The target is a TIGR03067 domain-containing protein from Actinomycetes.

Target sequence: MRRLTGRWRIVEMDLWDRDAIDLVEPGFIELAADGTGQFGFIAVRGWMDCRTIERDSRTAVGFSWDGDDEGDQVSGRGWAALAQDATLEGHLFIHRGDDSGFRAEPYDRADRREGR

Starting minibinder: MGVDDLTPADRKHLVILLEFSSTKFMKQQGITVKTLSVETYDEDGRLMARVVVRDENGKRYALYVPFEEVNGLPKPLVHPENVRVEILN

Structure prediction before any mutation:
Amino acid sequence: MRRLTGRWRIVEMDLWDRDAIDLVEPGFIELAADGTGQFGFIAVRGWMDCRTIERDSRTAVGFSWDGDDEGDQVSGRGWAALAQDATLEGHLFIHRGDDSGFRAEPYDRADRREGR
Amino acid sequence: MGVDDLTPADRKHLVILLEFSSTKFMKQQGITVKTLSVETYDEDGRLMARVVVRDENGKRYALYVPFEEVNGLPKPLVHPENVRVEILN
């Protein structure tokens, strides 16, 4: 969990391009050491309940979440794991909706590259 | 809000919202789809959208989506009570 904590910039999703990911605000996932977290992409904002899991011998979290999509209640599940290149990768499932893989970078690194 | 009030940036924003919301709407009906097109149009001074989607079997649907204005911005009403669905093939 410690290596996964912090704010991550979502830079890629399987189903949506960058313009969609960043529709309302720069897409992000934020993980806290106490097992809480939050994310935002498109117009979805989710609040996470994370549990440490093992995935392919990597430190990872599995999570459930509930949140909001343009005023509508939404919820789902997912997982996130630290990749070898220090990026975050995972999958997000919307309850009775789509699911998509995602990749994220440390927010400070991604912010500097996008910032001017 | 009418069609003539949309800037190019607002239109891009609405297209993204409509694609996401339409896919979610269809999935809640048990149908996995991809969006083929999004077109906005005016109906008696009201903004409307026609979203064409295709399921995994090639069957196509048109969704007719009304909007409501929230703080001067159009919000698509993609719910069963608001959306009309037409089977195209």

Nothing here was measured in a lab: the structures and the effects on binding are all a model's predictions.

The first mutant is K24→R, in the binder's first helix, where the lysine forms a salt bridge with target D69. Predicted affinity is essentially unchanged, so the starting design remains the reference, the design on which each mutant is built and against which it is judged. The arginine rests against D69, keeps that bridge and adds another to target D72. Either positive side chain seems to serve here.

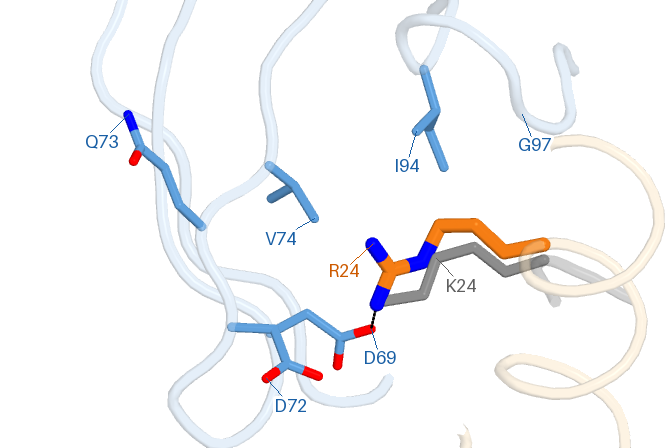
K24→R, with the old side chain in gray, the new one in orange and target residues, including D69 and D72, in blue. Throughout, dashed lines are the polar contacts of just the one model drawn; the discussion ignores those that don't recur across predictions.

K75→Y changes the binder's fifth strand, where the lysine lies against target E70 and hydrogen bonds to its backbone. Computed binding goes down sharply. The model cannot place this mutant on the target reliably, so there are no new contacts to read. A rigid, neutral ring is probably a poor substitute for a flexible, positive side chain beside an acidic loop.

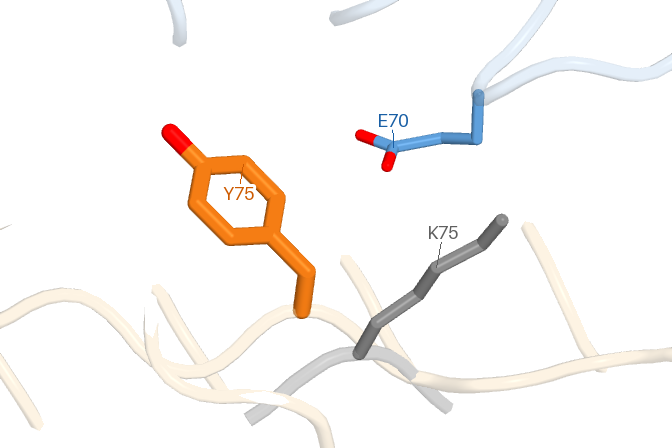
K75→Y on the binder, shown with target E70.

Back in the first helix, S21→R replaces a serine that has no consistent contact with the target. Predicted affinity increases greatly, and this mutant becomes the reference. R21 forms salt bridges with target D69 and E70, while binder L17 loses its contact with E70. The likely explanation is reach combined with charge: serine is short and neutral, whereas arginine can carry a positive group out to the neighboring carboxylates.

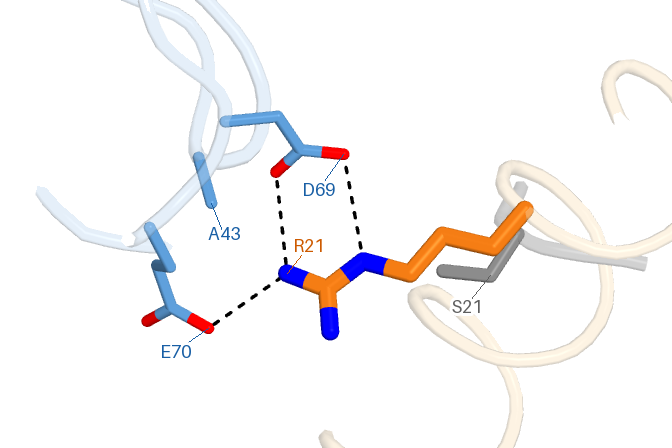
S21→R beside target residues A43, D69 and E70.

T40→F puts an aromatic ring on the binder's first strand, in place of a threonine that does not steadily touch the target. The predicted effect is positive, and F40 joins R21 in the reference. The phenylalanine makes no lasting target contact either, so the contacts do not explain the gain. An effect on the binder's own fold is one possibility.

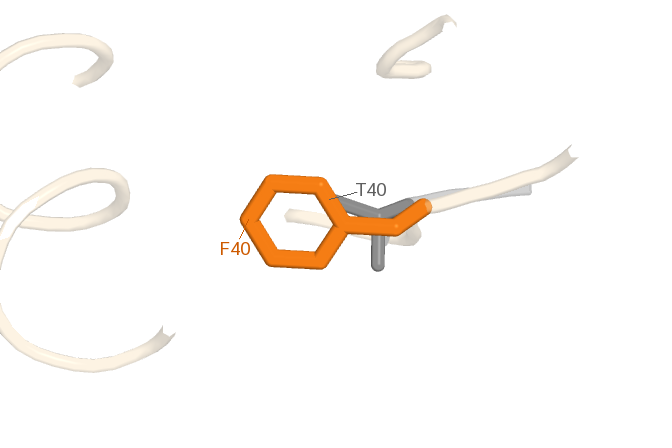
T40→F, with no target residue near enough to be drawn.

I16→N alters a first-helix isoleucine that sits against target D19, A20 and L23. The modelled interface deteriorates badly, to the point that no reliable bound arrangement emerges. Asparagine is not much smaller than isoleucine, but its amide needs hydrogen bond partners. The nonpolar side chains of A20 and L23 offer none, which probably makes it costly to bury there.

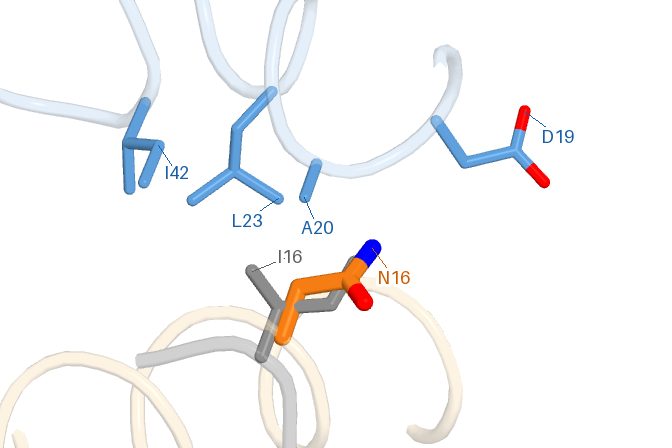
I16→N among target residues D19, A20, L23 and I42.

One helical turn along, F20→I swaps a ring for a branched aliphatic side chain. The phenylalanine nestles among target W16, I42, V44 and I94. Predicted affinity decreases steeply, and the mutant's position on the target becomes uncertain. Both residues are hydrophobic, so the result suggests that this patch also needs the length and flat shape of the ring.

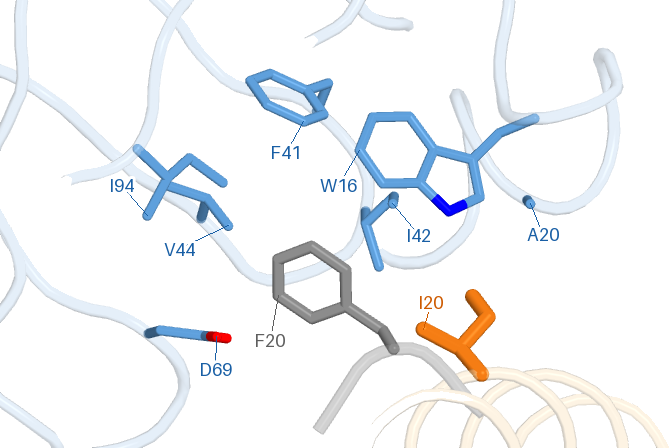
F20→I with surrounding target residues, including W16, I42, V44 and I94.

In a binder loop, H79→K replaces a histidine that touches target D72 and hydrogen bonds to it. Computed binding stays about level, and the reference keeps H79. The lysine forms a salt bridge with the same aspartate, apparently trading one polar interaction for another of similar worth.

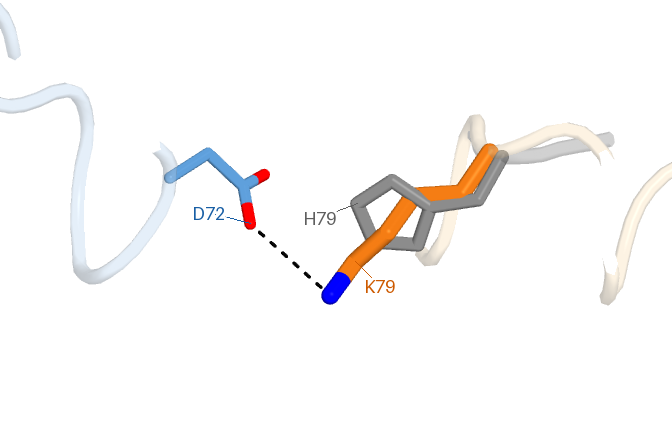
H79→K next to target D72.

K75→M revisits the strand lysine that leans on target E70 and donates a hydrogen bond to its backbone. This substitution is expected to hurt a great deal. Methionine only grazes E70, and a salt bridge between binder K24 and target D69, absent from the current reference, does not compensate. Methionine resembles lysine in length and flexibility, so together with the tyrosine result, this points to the charged amino group as the important feature.

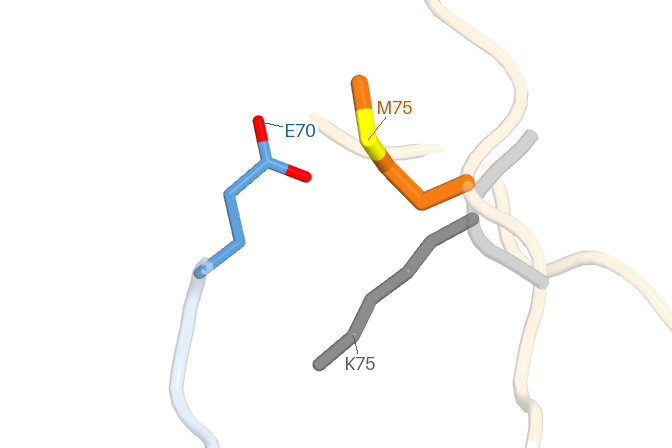
K75→M alongside target E70.

L17→A shortens a first-helix leucine that contacts target L23. The predicted effect is strongly negative. Alanine makes no sustained contact with the target, and binder I16 loses its hold on target D19, although binder F20 and R21 pick up packing against target D69 and E70, respectively. The leucine's bulk probably both covers L23 and helps seat the helix.

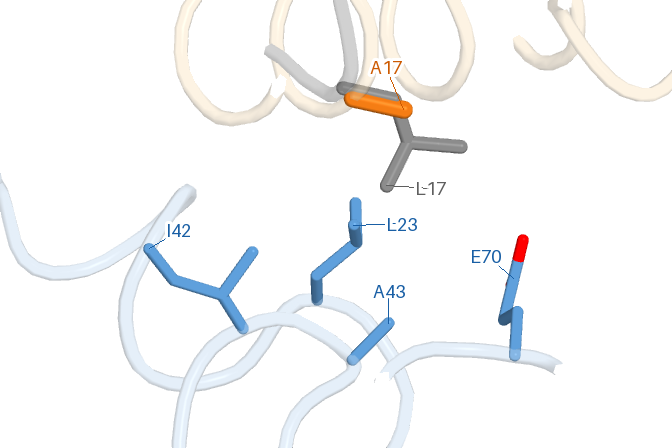
L17→A near target residues L23, I42, A43 and E70.

Target L23 also touches binder H13, a turn earlier in the helix and the site of H13→M. Computed binding goes down. Methionine still lies against L23, so the contacts give no clear reason for the loss. A more hydrophobic side chain is evidently no guarantee of a better fit, even opposite a leucine.

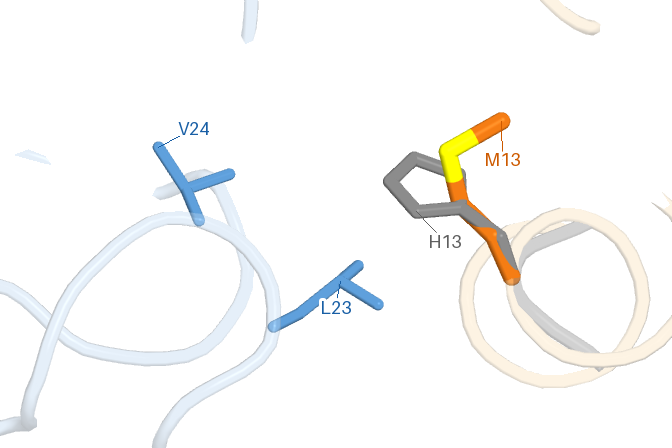
H13→M with target L23 and V24.

On the binder's first helix, T23→R replaces a threonine that rests against target D98. The modelled interface improves, and R23 is carried forward with R21 and F40 in the new reference. The arginine keeps the contact with D98 and adds a salt bridge to it, while binder K75 gains a salt bridge with target D72. Better charge pairing with this acidic surface is the likely benefit.

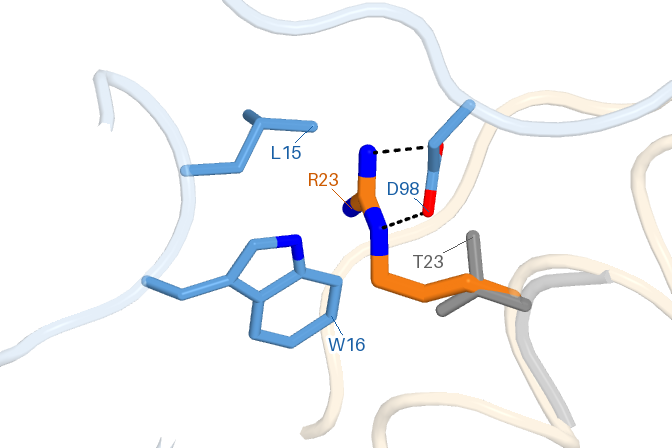
T23→R beside target residues L15, W16 and D98.

F20→I is now made on the reference containing R23, again removing the ring that sits among target W16, I42, V44 and I94. The decrease in predicted affinity is again large, and the model settles on no dependable complex. The added salt bridges apparently cannot make up for a poor fit at the hydrophobic patch.

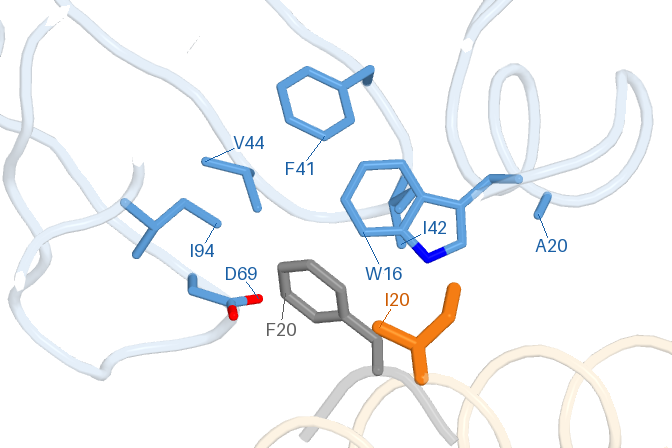
F20→I in the binder carrying R23, with target residues including W16, I42, V44 and I94.

R23→P puts a proline where the binder's arginine touches target D98 and pairs with its charge. The predicted effect is negative. Proline hardly reaches D98, and the bridge from binder K75 to target D72 disappears, though binder K27 gains a hydrogen bond to the backbone of target G97. Losing the charge probably matters, and proline, which lacks a backbone amide hydrogen, may also strain the helix.

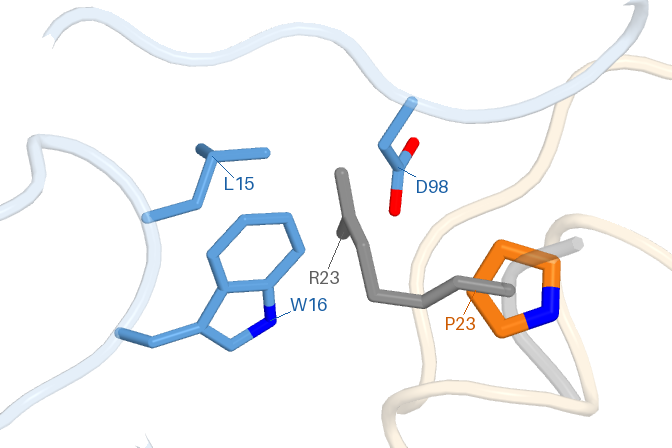
R23→P, shown with target L15, W16 and D98.

R23→K exchanges the same arginine, with its salt bridge to target D98, for another positive residue. Predicted affinity decreases. The lysine keeps both the packing and the bridge at D98 and also touches target W16, while binder K24 loses contact with target I94. Charge alone therefore seems insufficient. Arginine's broad guanidinium group may meet the carboxylate in a geometry that better suits the neighboring side chains.

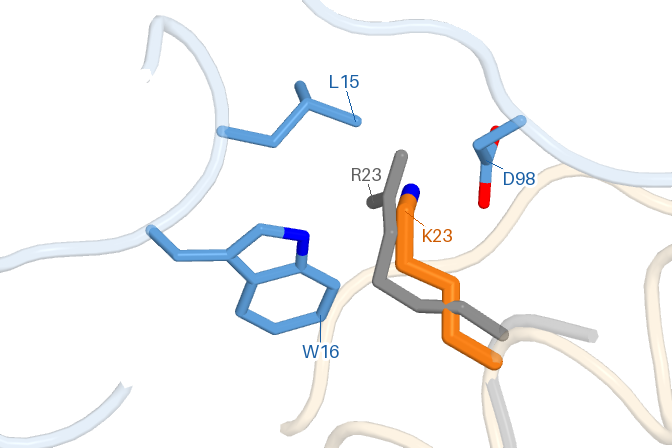
R23→K near target L15, W16 and D98.

With R23→N, a short, neutral amide takes the place of the arginine paired with target D98. This change is expected to hurt. Asparagine only brushes D98, and binder K75 loses its bridge to target D72, while binder K24 gains a contact with target V74. The side chain is polar, but it likely lacks both the reach and the charge to engage the aspartate well.

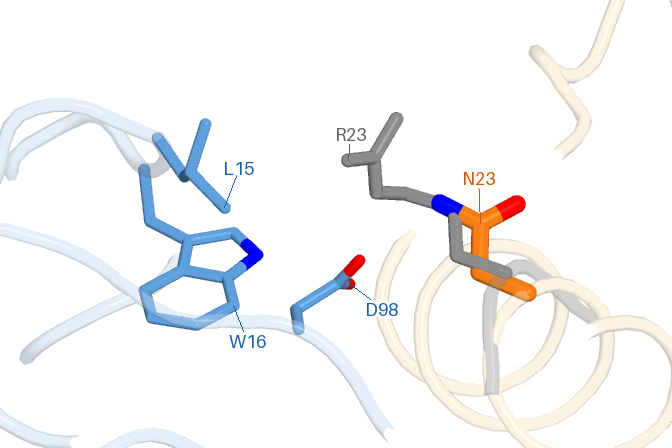
R23→N and target residues L15, W16 and D98.

F20→Y adds a hydroxyl to the binder ring that contacts target W16, I42, V44 and I94. The modelled interface deteriorates. Tyrosine keeps W16 and I42 and hydrogen bonds to target D69, but gives up V44 and I94. Other contacts shift too: binder R21 trades its bridge with target E70 for one with D72, and binder K12 and K24 lose packing against target D19 and I94, respectively. The hydroxyl seems to draw the ring toward a polar partner at the expense of hydrophobic contact.

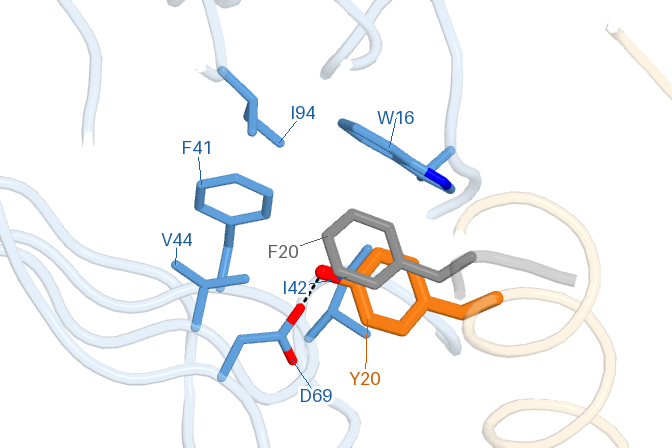
F20→Y among target residues including W16, I42, V44, D69 and I94.

L17→Y places a larger, aromatic side chain where the binder's leucine meets target L23. Computed binding goes down. Tyrosine retains L23, extends to target A43, D69 and E70, and hydrogen bonds to D69. Meanwhile, binder R21 switches from target E70 to D72, binder K24 leaves target I94, and binder Q28 loses a backbone hydrogen bond with target R96. The ring's new contacts probably do not repay the disturbance to its neighbors.

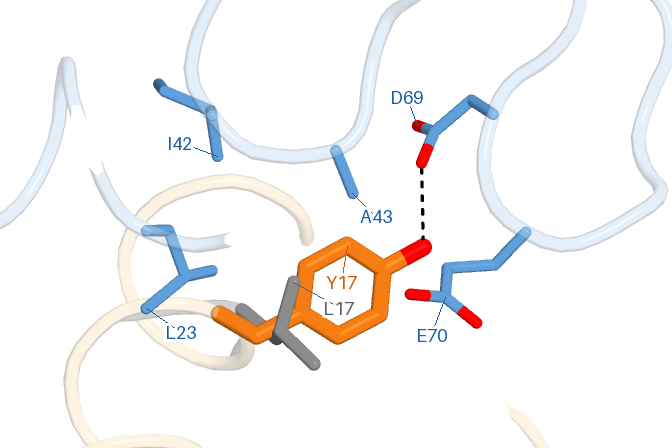
L17→Y with target L23, I42, A43, D69 and E70.

F20→H offers a smaller, more polar ring to the phenylalanine's target partners, W16, I42, V44 and I94. The predicted effect is negative. Of those partners, histidine keeps only I42, and it hydrogen bonds to target D69, with the same shifts elsewhere as for tyrosine. Both polar rings fare less badly than isoleucine, which suggests that a flat ring preserves part of the fit and a nonpolar one completes it.

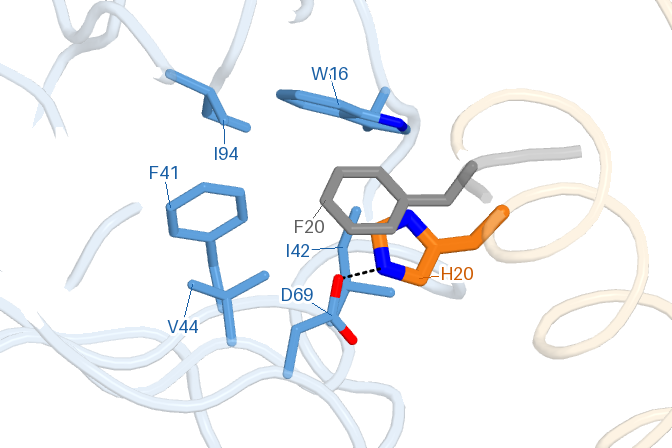
F20→H surrounded by target residues including W16, I42, V44, D69 and I94.

R23→F sets a hydrophobic ring in place of the binder arginine that bridges to target D98. Predicted affinity decreases. The phenylalanine lies against target L15, W16 and D98, and binder F20 gains a contact with target F41, but the salt bridge is gone. The extra nonpolar contact appears to be worth less than arginine's pairing with the aspartate.

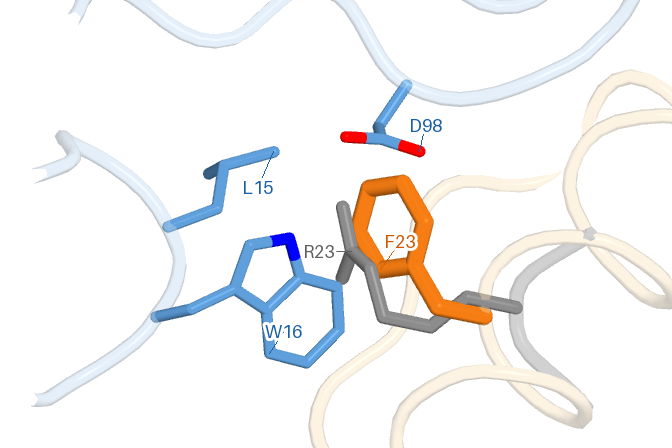
R23→F next to target L15, W16 and D98.

The best design of the series is S21→R + T23→R + T40→F. Its predicted affinity is far above that of the start, and its interface is modelled with confidence.

Final sequence: MGVDDLTPADRKHLVILLEFRSRKFMKQQGITVKTLSVEFYDEDGRLMARVVVRDENGKRYALYVPFEEVNGLPKPLVHPENVRVEILN

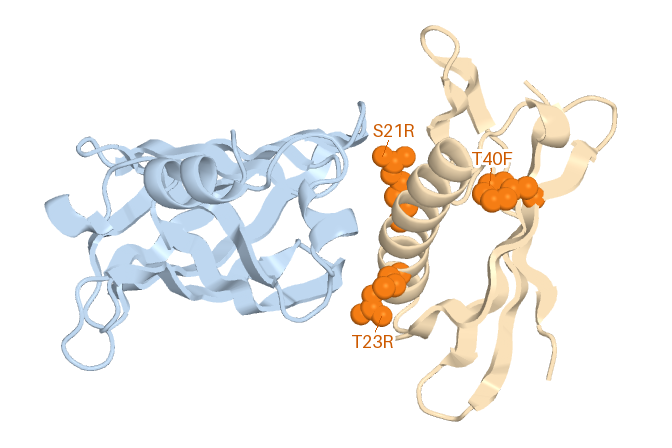
The whole final complex, with the target in pale blue, the binder in pale orange and the side chains from S21→R + T23→R + T40→F as orange spheres.

For this target, the predictions favor a helix that covers a hydrophobic patch and presents positive side chains to the acidic residues around it. Binder position 20 is best served by phenylalanine, against target W16, I42, V44 and I94. Binder I16 and L17 supply medium-sized nonpolar side chains around target L23, and histidine is preferred to methionine at binder position 13.

Around that core, the favored residues are arginine at binder position 21, for target D69 and E70, and arginine at 23, for target D98, where even lysine falls short. Lysine at binder position 75 engages the backbone of target E70 and the charge of D72. Binder K12 pairs with target D19, and binder K27 and Q28 touch target G97 and R96, respectively, though these positions are not varied. There appears to be room for lysine or arginine at binder position 24 and histidine or lysine at 79, while phenylalanine at 40 is favored without any steady target contact.

The predictions argue against shrinking the hydrophobic core residues or making them polar, enlarging binder L17 to tyrosine, and removing the charge from binder R23 or K75. Added contacts are not enough in themselves: the favored side chains suit the local chemistry of the target while leaving the core packing and the main salt bridges in place.